The target was an RCK C-terminal domain-containing protein from Natronosalvus, possibly a single domain of it. Its site combined a largely hydrophobic surface of strands with neighboring loops and a helical edge.

Target sequence: MTADLEDEHRYRLAIRATEPDDGRELVRRIQRAPETISARTVETGDDLEGEFVEWVPGTVLVIERDGDLHPFPAGREPIRVGDRIHAIGVPDELAAL

Starting minibinder, 63 residues: SDKEELLKSLTDLEKLSVEEYVKKIANGESDDDEEVAEIIKMIIILNKARKELKKEIKEEEQQ

Folding the sequences together gives this model.
Amino acid sequence: MTADLEDEHRYRLAIRATEPDDGRELVRRIQRAPETISARTVETGDDLEGEFVEWVPGTVLVIERDGDLHPFPAGREPIRVGDRIHAIGVPDELAAL
Amino acid sequence: SDKEELLKSLTDLEKLSVEEYVKKIANGESDDDEEVAEIIKMIIILNKARKELKKEIKEEEQQ
Repeated sequence: MTADLEDEHRYRLAIRATEPDDGRELVRRIQRAPETISARTVETGDDLEGEFVEWVPGTVLVIERDGDLHPFPAGREPIRVGDRIHAIGVPDELAAL
Repeated sequence: SDKEELLKSLTDLEKLSVEEYVKKIANGESDDDEEVAEIIKMIIILNKARKELKKEIKEEEQQ
């Protein structure tokens, strides 16, 4: 699949999510939140060290570990020193990262 | 159901978008790059849409 096809697929799915009554309201709710993506390296003594991915505030999208990038890590994956965590959240959640 | 099918589609698209984000970060592109910024916006939209839809499905199952 080319990048153009993937972009079109994403666009069509977003349009379906905005179906007359329910979809437009869903999109409006999404667009109001101030979420962003941020990344942070886990240091020795970090509050995240040894915690499960599912306990991280926000939503963990990617763990960078040993030169590899792991999208959608398992919720029970333990976080280790040296990991770079990419997560979605509101500013307060991301500041704790 | 139609909502469950949509949930799967949104989840798949979120995963593809995150994989594209990963490719760009791996190639050394920064969050300031316009392409990376657009991918980030799409990931946020898809993540929130997925969470809202899961909430709607769960509420319907409990009624």

Every structure and outcome described here was computed, and none was measured. In the starting model, the binder's first helix laid K15, V18, Y21 and V22 across target L61, V62, L69, F72 and H86. Its second helix placed I40 and I43 against target I37, while binder K48 and E52 formed salt bridges with target E35 and R29, respectively. Each round was built on and compared with the best design so far, called the template.

## Round 1: K15R and N47F

Together, K15R and N47F were predicted to stabilize the complex, and both entered the template. Arginine lay against target F72, as lysine had. In the second helix, phenylalanine kept asparagine's contact with target I88 and added T59, although binder K51 lost its hydrogen bond to that threonine. An aromatic ring plausibly covered this patch better than a polar amide, but the gain could not be assigned to either replacement alone.

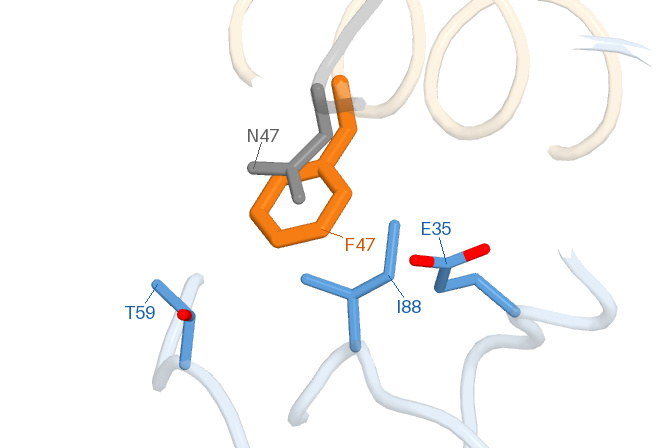
N47F beside target E35, T59 and I88, with the old side chain in gray, the new one in orange and target residues in blue. Here and below, any dashes link polar atoms that lie close in one sampled model; the text counts only contacts that most of the models share.

## Round 2: M42E

M42E was predicted to be tolerated without benefit, so the template stayed unchanged. This second-helix methionine had only grazed target E8, whereas glutamate rested against target Y11. The position seemed peripheral enough to accept a charge.

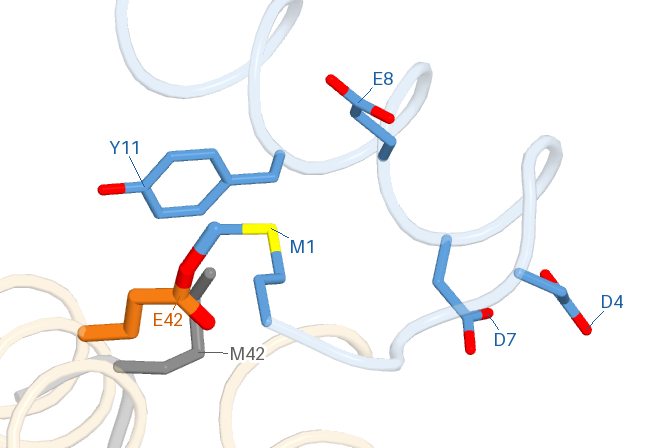
M42E near target D4, D7, E8 and Y11.

## Round 3: R15W

R15W was predicted to be damaging and was discarded. Tryptophan still met target F72, but other first-helix contacts disappeared, including binder Y21 with target V62 and binder V22 with target P71. The rigid ring may have been harder to accommodate than a flexible arginine, even beside an aromatic partner.

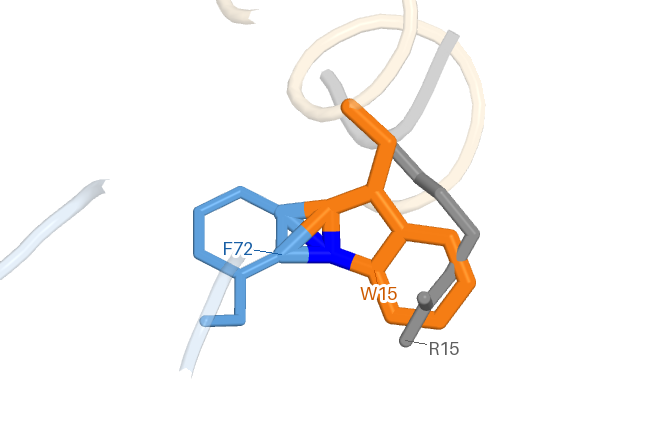
R15W beside target F72.

## Round 4: E52K

The charge reversal E52K was predicted to destabilize the complex and was not kept. Glutamate, in the second helix, had leaned on target L26 and paired with target R29. Lysine did neither, only brushing target T18 as the binder shifted. Exchanging a salt bridge for a like charge near the arginine was a likely cause.

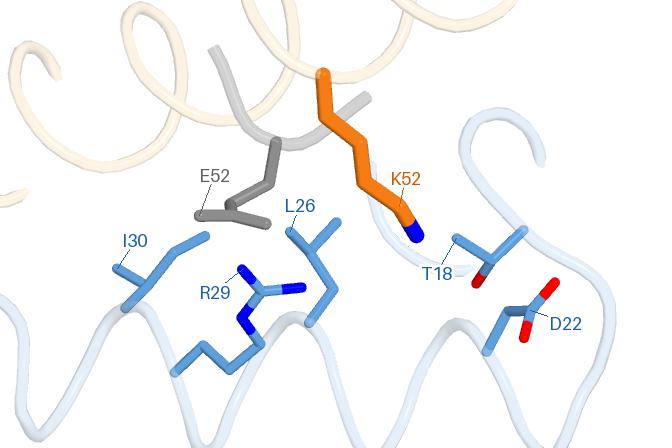
E52K near target T18, L26, R29 and I30.

## Round 5: L10A and A26V

Combining L10A with A26V was predicted to be severely damaging, and the template was retained. In the first helix, L10 had made only glancing contact with target Y11, as had A26 with target L69. The variant could not be placed reliably on the target, and those light contacts did not explain so large a loss or identify the replacement responsible.

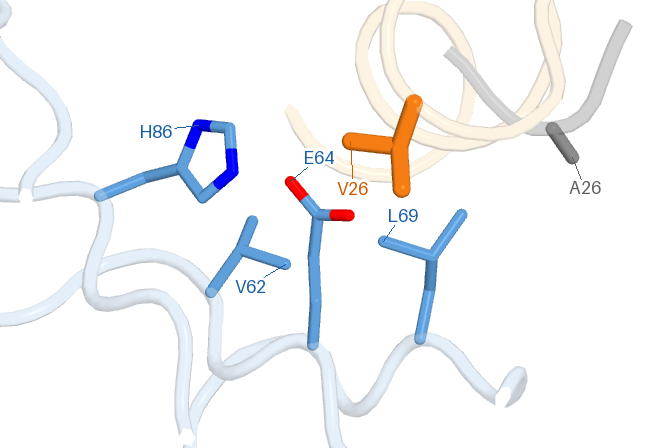
A26V near target V62, E64, L69 and H86, with the variant superimposed on the earlier design's pose.

## Round 6: A26I

A26I was predicted to destabilize the complex and was set aside. Where alanine had scarcely reached target L69, isoleucine touched target V62, E64, L69 and H86. However, binder I25 lost its contact with target L69, and binder V22 lost target P71. The larger side chain may have gained its contacts at the expense of better-placed neighbors.

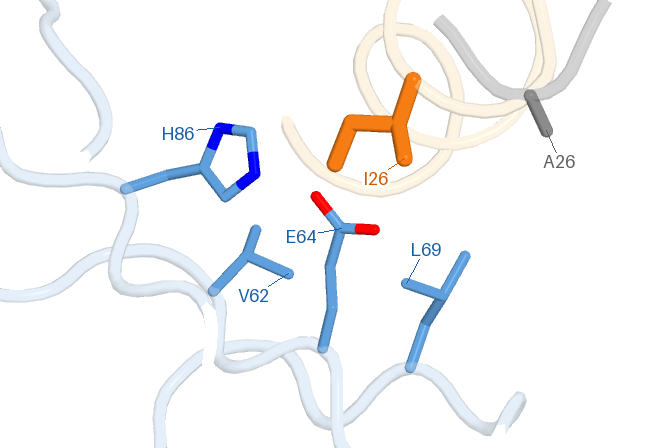
A26I among target V62, E64, L69 and H86, with the old binder superimposed on the new pose.

## Round 7: V22L

V22L was predicted to be damaging, so valine stayed. It had nestled among target V62, L69 and P71, whereas the leucine variant had no dependable binding arrangement. Since both residues are hydrophobic, the likely difficulty was shape: leucine reaches farther and branches at a different carbon.

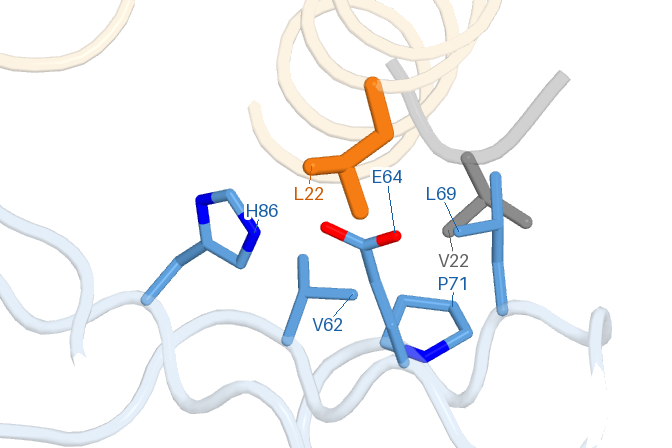
V22L beside target V62, L69 and P71.

## Round 8: V18F

V18F was predicted to destabilize the complex greatly and was rejected. Valine had sat against target F72, and with phenylalanine the binder's position became uncertain. There was probably too little room for a ring between the first helix and the target.

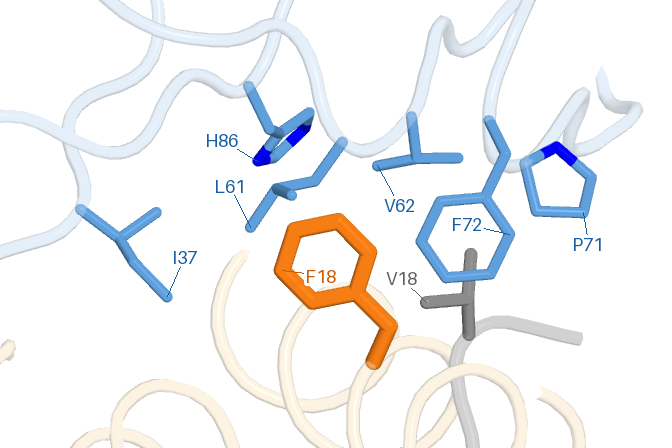
V18F among target L61, V62, P71 and F72.

## Round 9: Y21Q

Y21Q was predicted to be highly damaging and was dropped. The first-helix tyrosine had rested on target V62 and H86 while hydrogen bonding to the histidine. No reliable complex emerged with glutamine, which can form hydrogen bonds but presumably could not replace the broad surface of the ring.

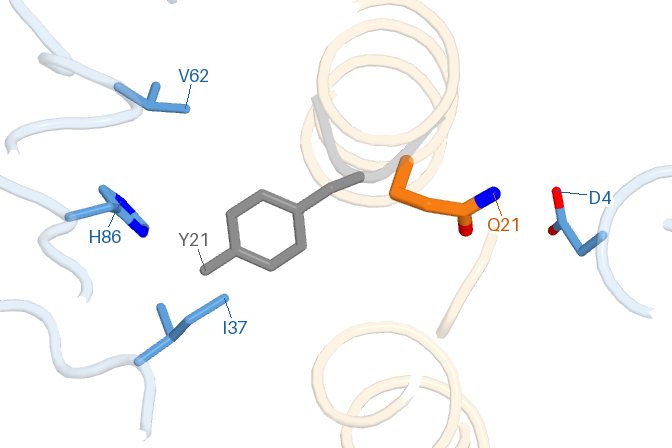
Y21Q near target I37, V62 and H86, with the variant overlaid on the earlier design's pose.

## Round 10: E14A and R15K

The pair E14A and R15K was predicted to destabilize the complex, leaving the template in place. Both first-helix positions kept their relationship with target F72, faint at 14 and closer at 15, and binder F47 even gained target L61 and F72. The contacts thus offered no clear explanation. A preference for arginine at 15 was possible, but could not be separated from the loss of glutamate at 14.

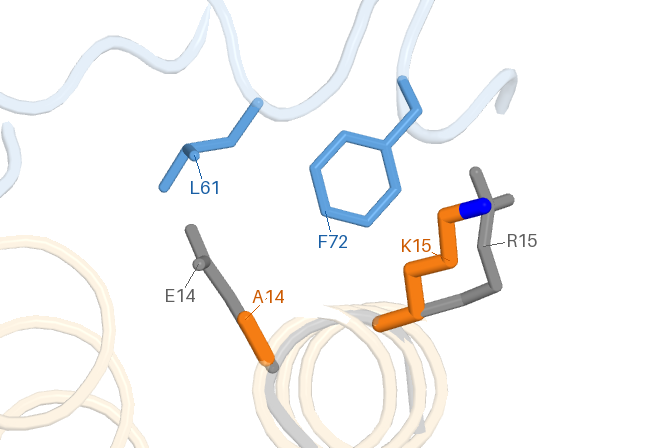
E14A and R15K near target L61 and F72.

## Round 11: F47A

F47A was predicted to be damaging, and phenylalanine was retained. The ring had covered target T59 and I88, whereas alanine hardly reached I88. The binder also shifted, and its I43 parted from target I37. This single replacement supported a role for bulk at 47, though it did not directly compare phenylalanine with the original asparagine.

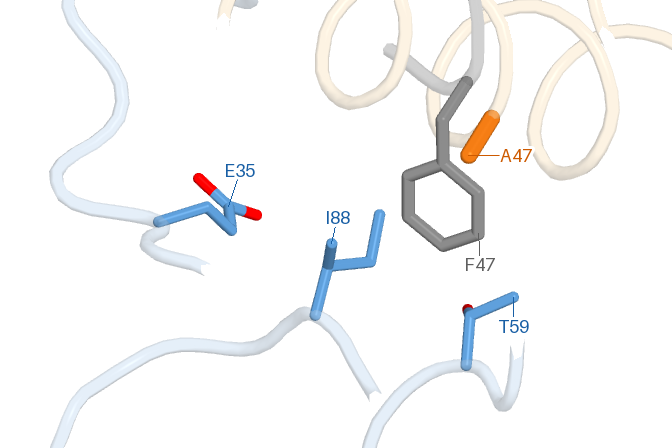
F47A beside target E35, T59 and I88.

## Round 12: Y21S

Y21S was predicted to destabilize the complex severely and was discarded. No trustworthy placement was found once the tyrosine facing target V62 and H86 was gone. Serine retains a hydroxyl group, but probably held it too near the backbone to reach the histidine, and offered little surface for packing.

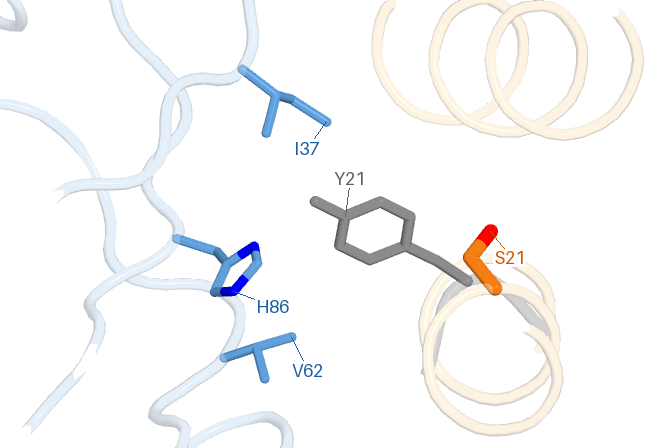
Y21S near target I37, V62 and H86, with the variant placed on the earlier design's pose.

## Round 13: K3F and V18I

K3F with V18I was predicted to be strongly damaging, and neither was kept. Binder K3 had no persistent target contact, while V18 had touched target F72. The variant's binding mode was unresolved. Crowding at 18 would agree with the V18F result, but an effect of phenylalanine near the binder's amino terminus could not be excluded.

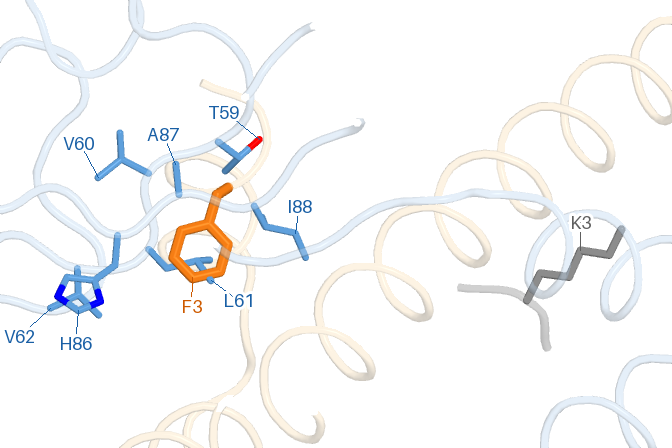
K3F with target T59, L61, V62, H86 and I88, the variant being overlaid on the earlier design's pose.

## Round 14: Y21H

Y21H was predicted to destabilize the complex greatly, so tyrosine remained. The variant could not be positioned with confidence against the target. Histidine is aromatic and can hydrogen bond, but is smaller and more polar than tyrosine. Together with the glutamine and serine results, this suggested that target V62 and H86 favored a large ring, perhaps with a hydroxyl at its tip.

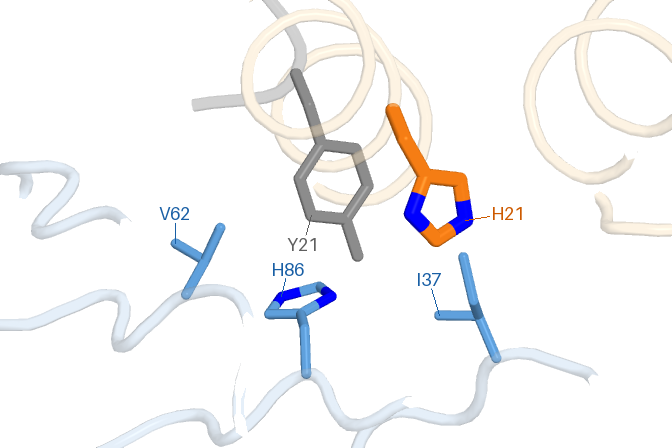
Y21H beside target I37, V62 and H86.

## Round 15: E56V

E56V was predicted to be roughly neutral and was not carried forward. Late in the second helix, glutamate had skimmed target L26 and R29, and valine skimmed only R29. Binder E59 gained a salt bridge to that arginine, while binder E60 approached the like charge of target D22. These changes may have offset one another.

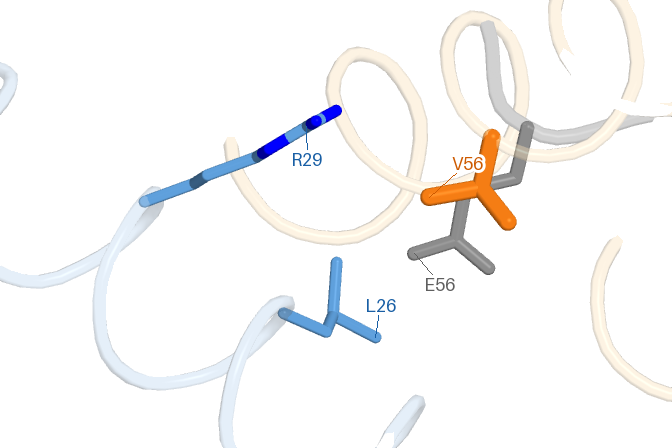
E56V near target L26 and R29.

## Round 16: K48R

K48R was predicted to be advantageous and joined the template. Lysine had lain against target loop residues I30, A33 and E35, hydrogen bonding to the backbone of the first two. Arginine still packed against I30 and A33 but exchanged those bonds for a salt bridge with target E35, a pairing lysine had shown in the starting design. Binder V18 also regained target L61. Arginine's longer reach and broad charged group may have suited the loop better.

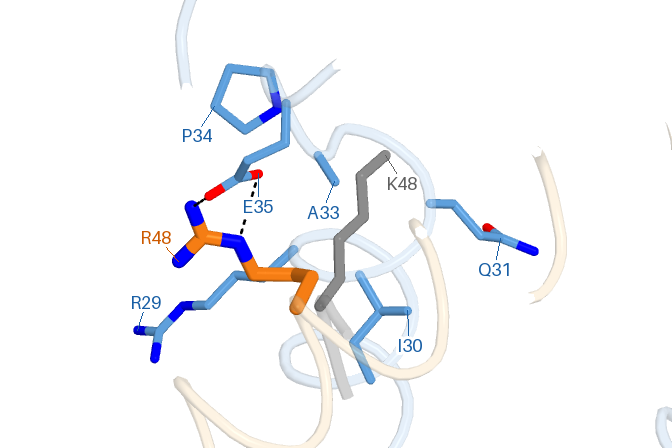
K48R beside target I30, A33, P34 and E35.

## Round 17: I44A

I44A was predicted to stabilize the complex greatly and was adopted. Both side chains contacted target E35 from the second helix, but with alanine the binder settled differently. Its Y21 gained target I37, and its E56 formed a salt bridge with target R29. Removing a branched side chain probably allowed a better fit elsewhere, and alanine's preference for helices may also have helped.

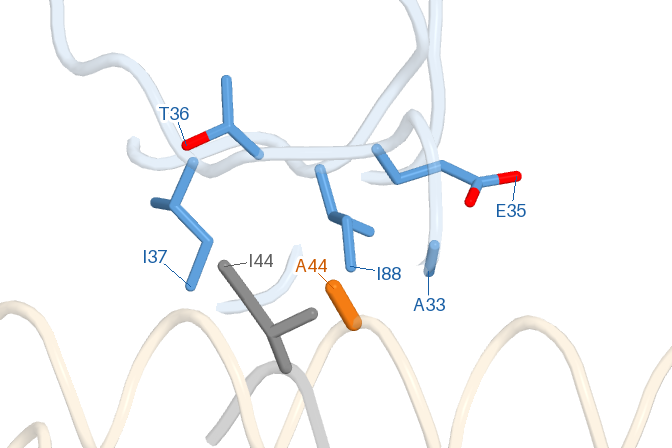
I44A near target E35, T36 and I37.

## Round 18: V18W and V22W

The double replacement V18W and V22W was predicted to be severely damaging and was rejected. Binder V18 had fitted against target L61 and F72, and binder V22 against target V62 and L69. With two tryptophans, no convincing arrangement remained. Overfilling would fit the earlier results at both positions, although their separate contributions were unknown.

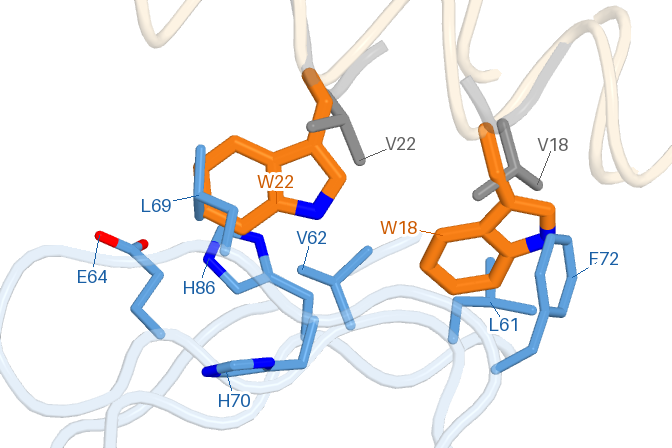
V18W and V22W near target L61, V62, L69 and F72, with the variant superimposed on the earlier design's pose.

## The resulting design

The best design was the template from round 17, carrying K15R, I44A, N47F and K48R. It was predicted to form a far more favorable complex than the starting binder, and its interface was modelled with confidence.

Final sequence: SDKEELLKSLTDLERLSVEEYVKKIANGESDDDEEVAEIIKMIAILFRARKELKKEIKEEEQQ

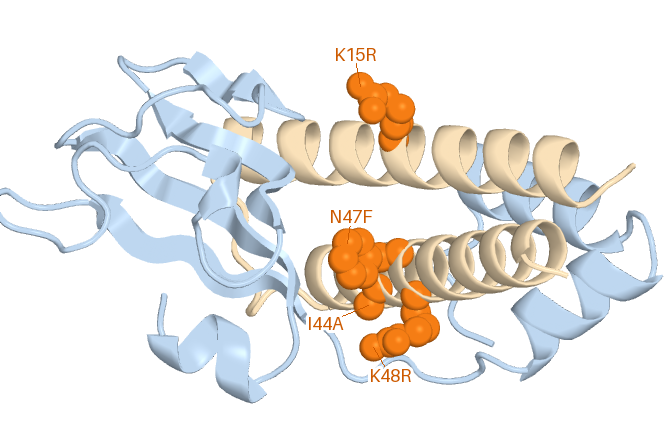
The whole final complex, with the target in pale blue, the binder in pale orange and side chains differing from the start as orange spheres.

On the binder's first helix, the predictions favored compact valines at 18 and 22 against target L61, V62, L69 and F72, with tyrosine at 21 to cover target I37 and V62 and hydrogen bond to H86. Arginine was preferred to tryptophan at 15. Every variant that enlarged 18, 22 or 26 fared worse, though some carried a second replacement, and smaller polar residues at 21 were strongly disfavored.

On the second helix, the predictions favored a small residue at 44, a large hydrophobic ring at 47 over target T59 and I88, and arginine at 48 to pair with target E35. Binder I40 and I43 covered target I37 but were never varied. Near target R29, the models argued against a positive charge at binder position 52. Positions 42 and 56 accepted the replacements tried, although E56 acquired its salt bridge only afterward. Overall, the predictions favored bulk at 21 and 47, with compact side chains at 18, 22, 26 and 44 that probably let both helices sit close to the target.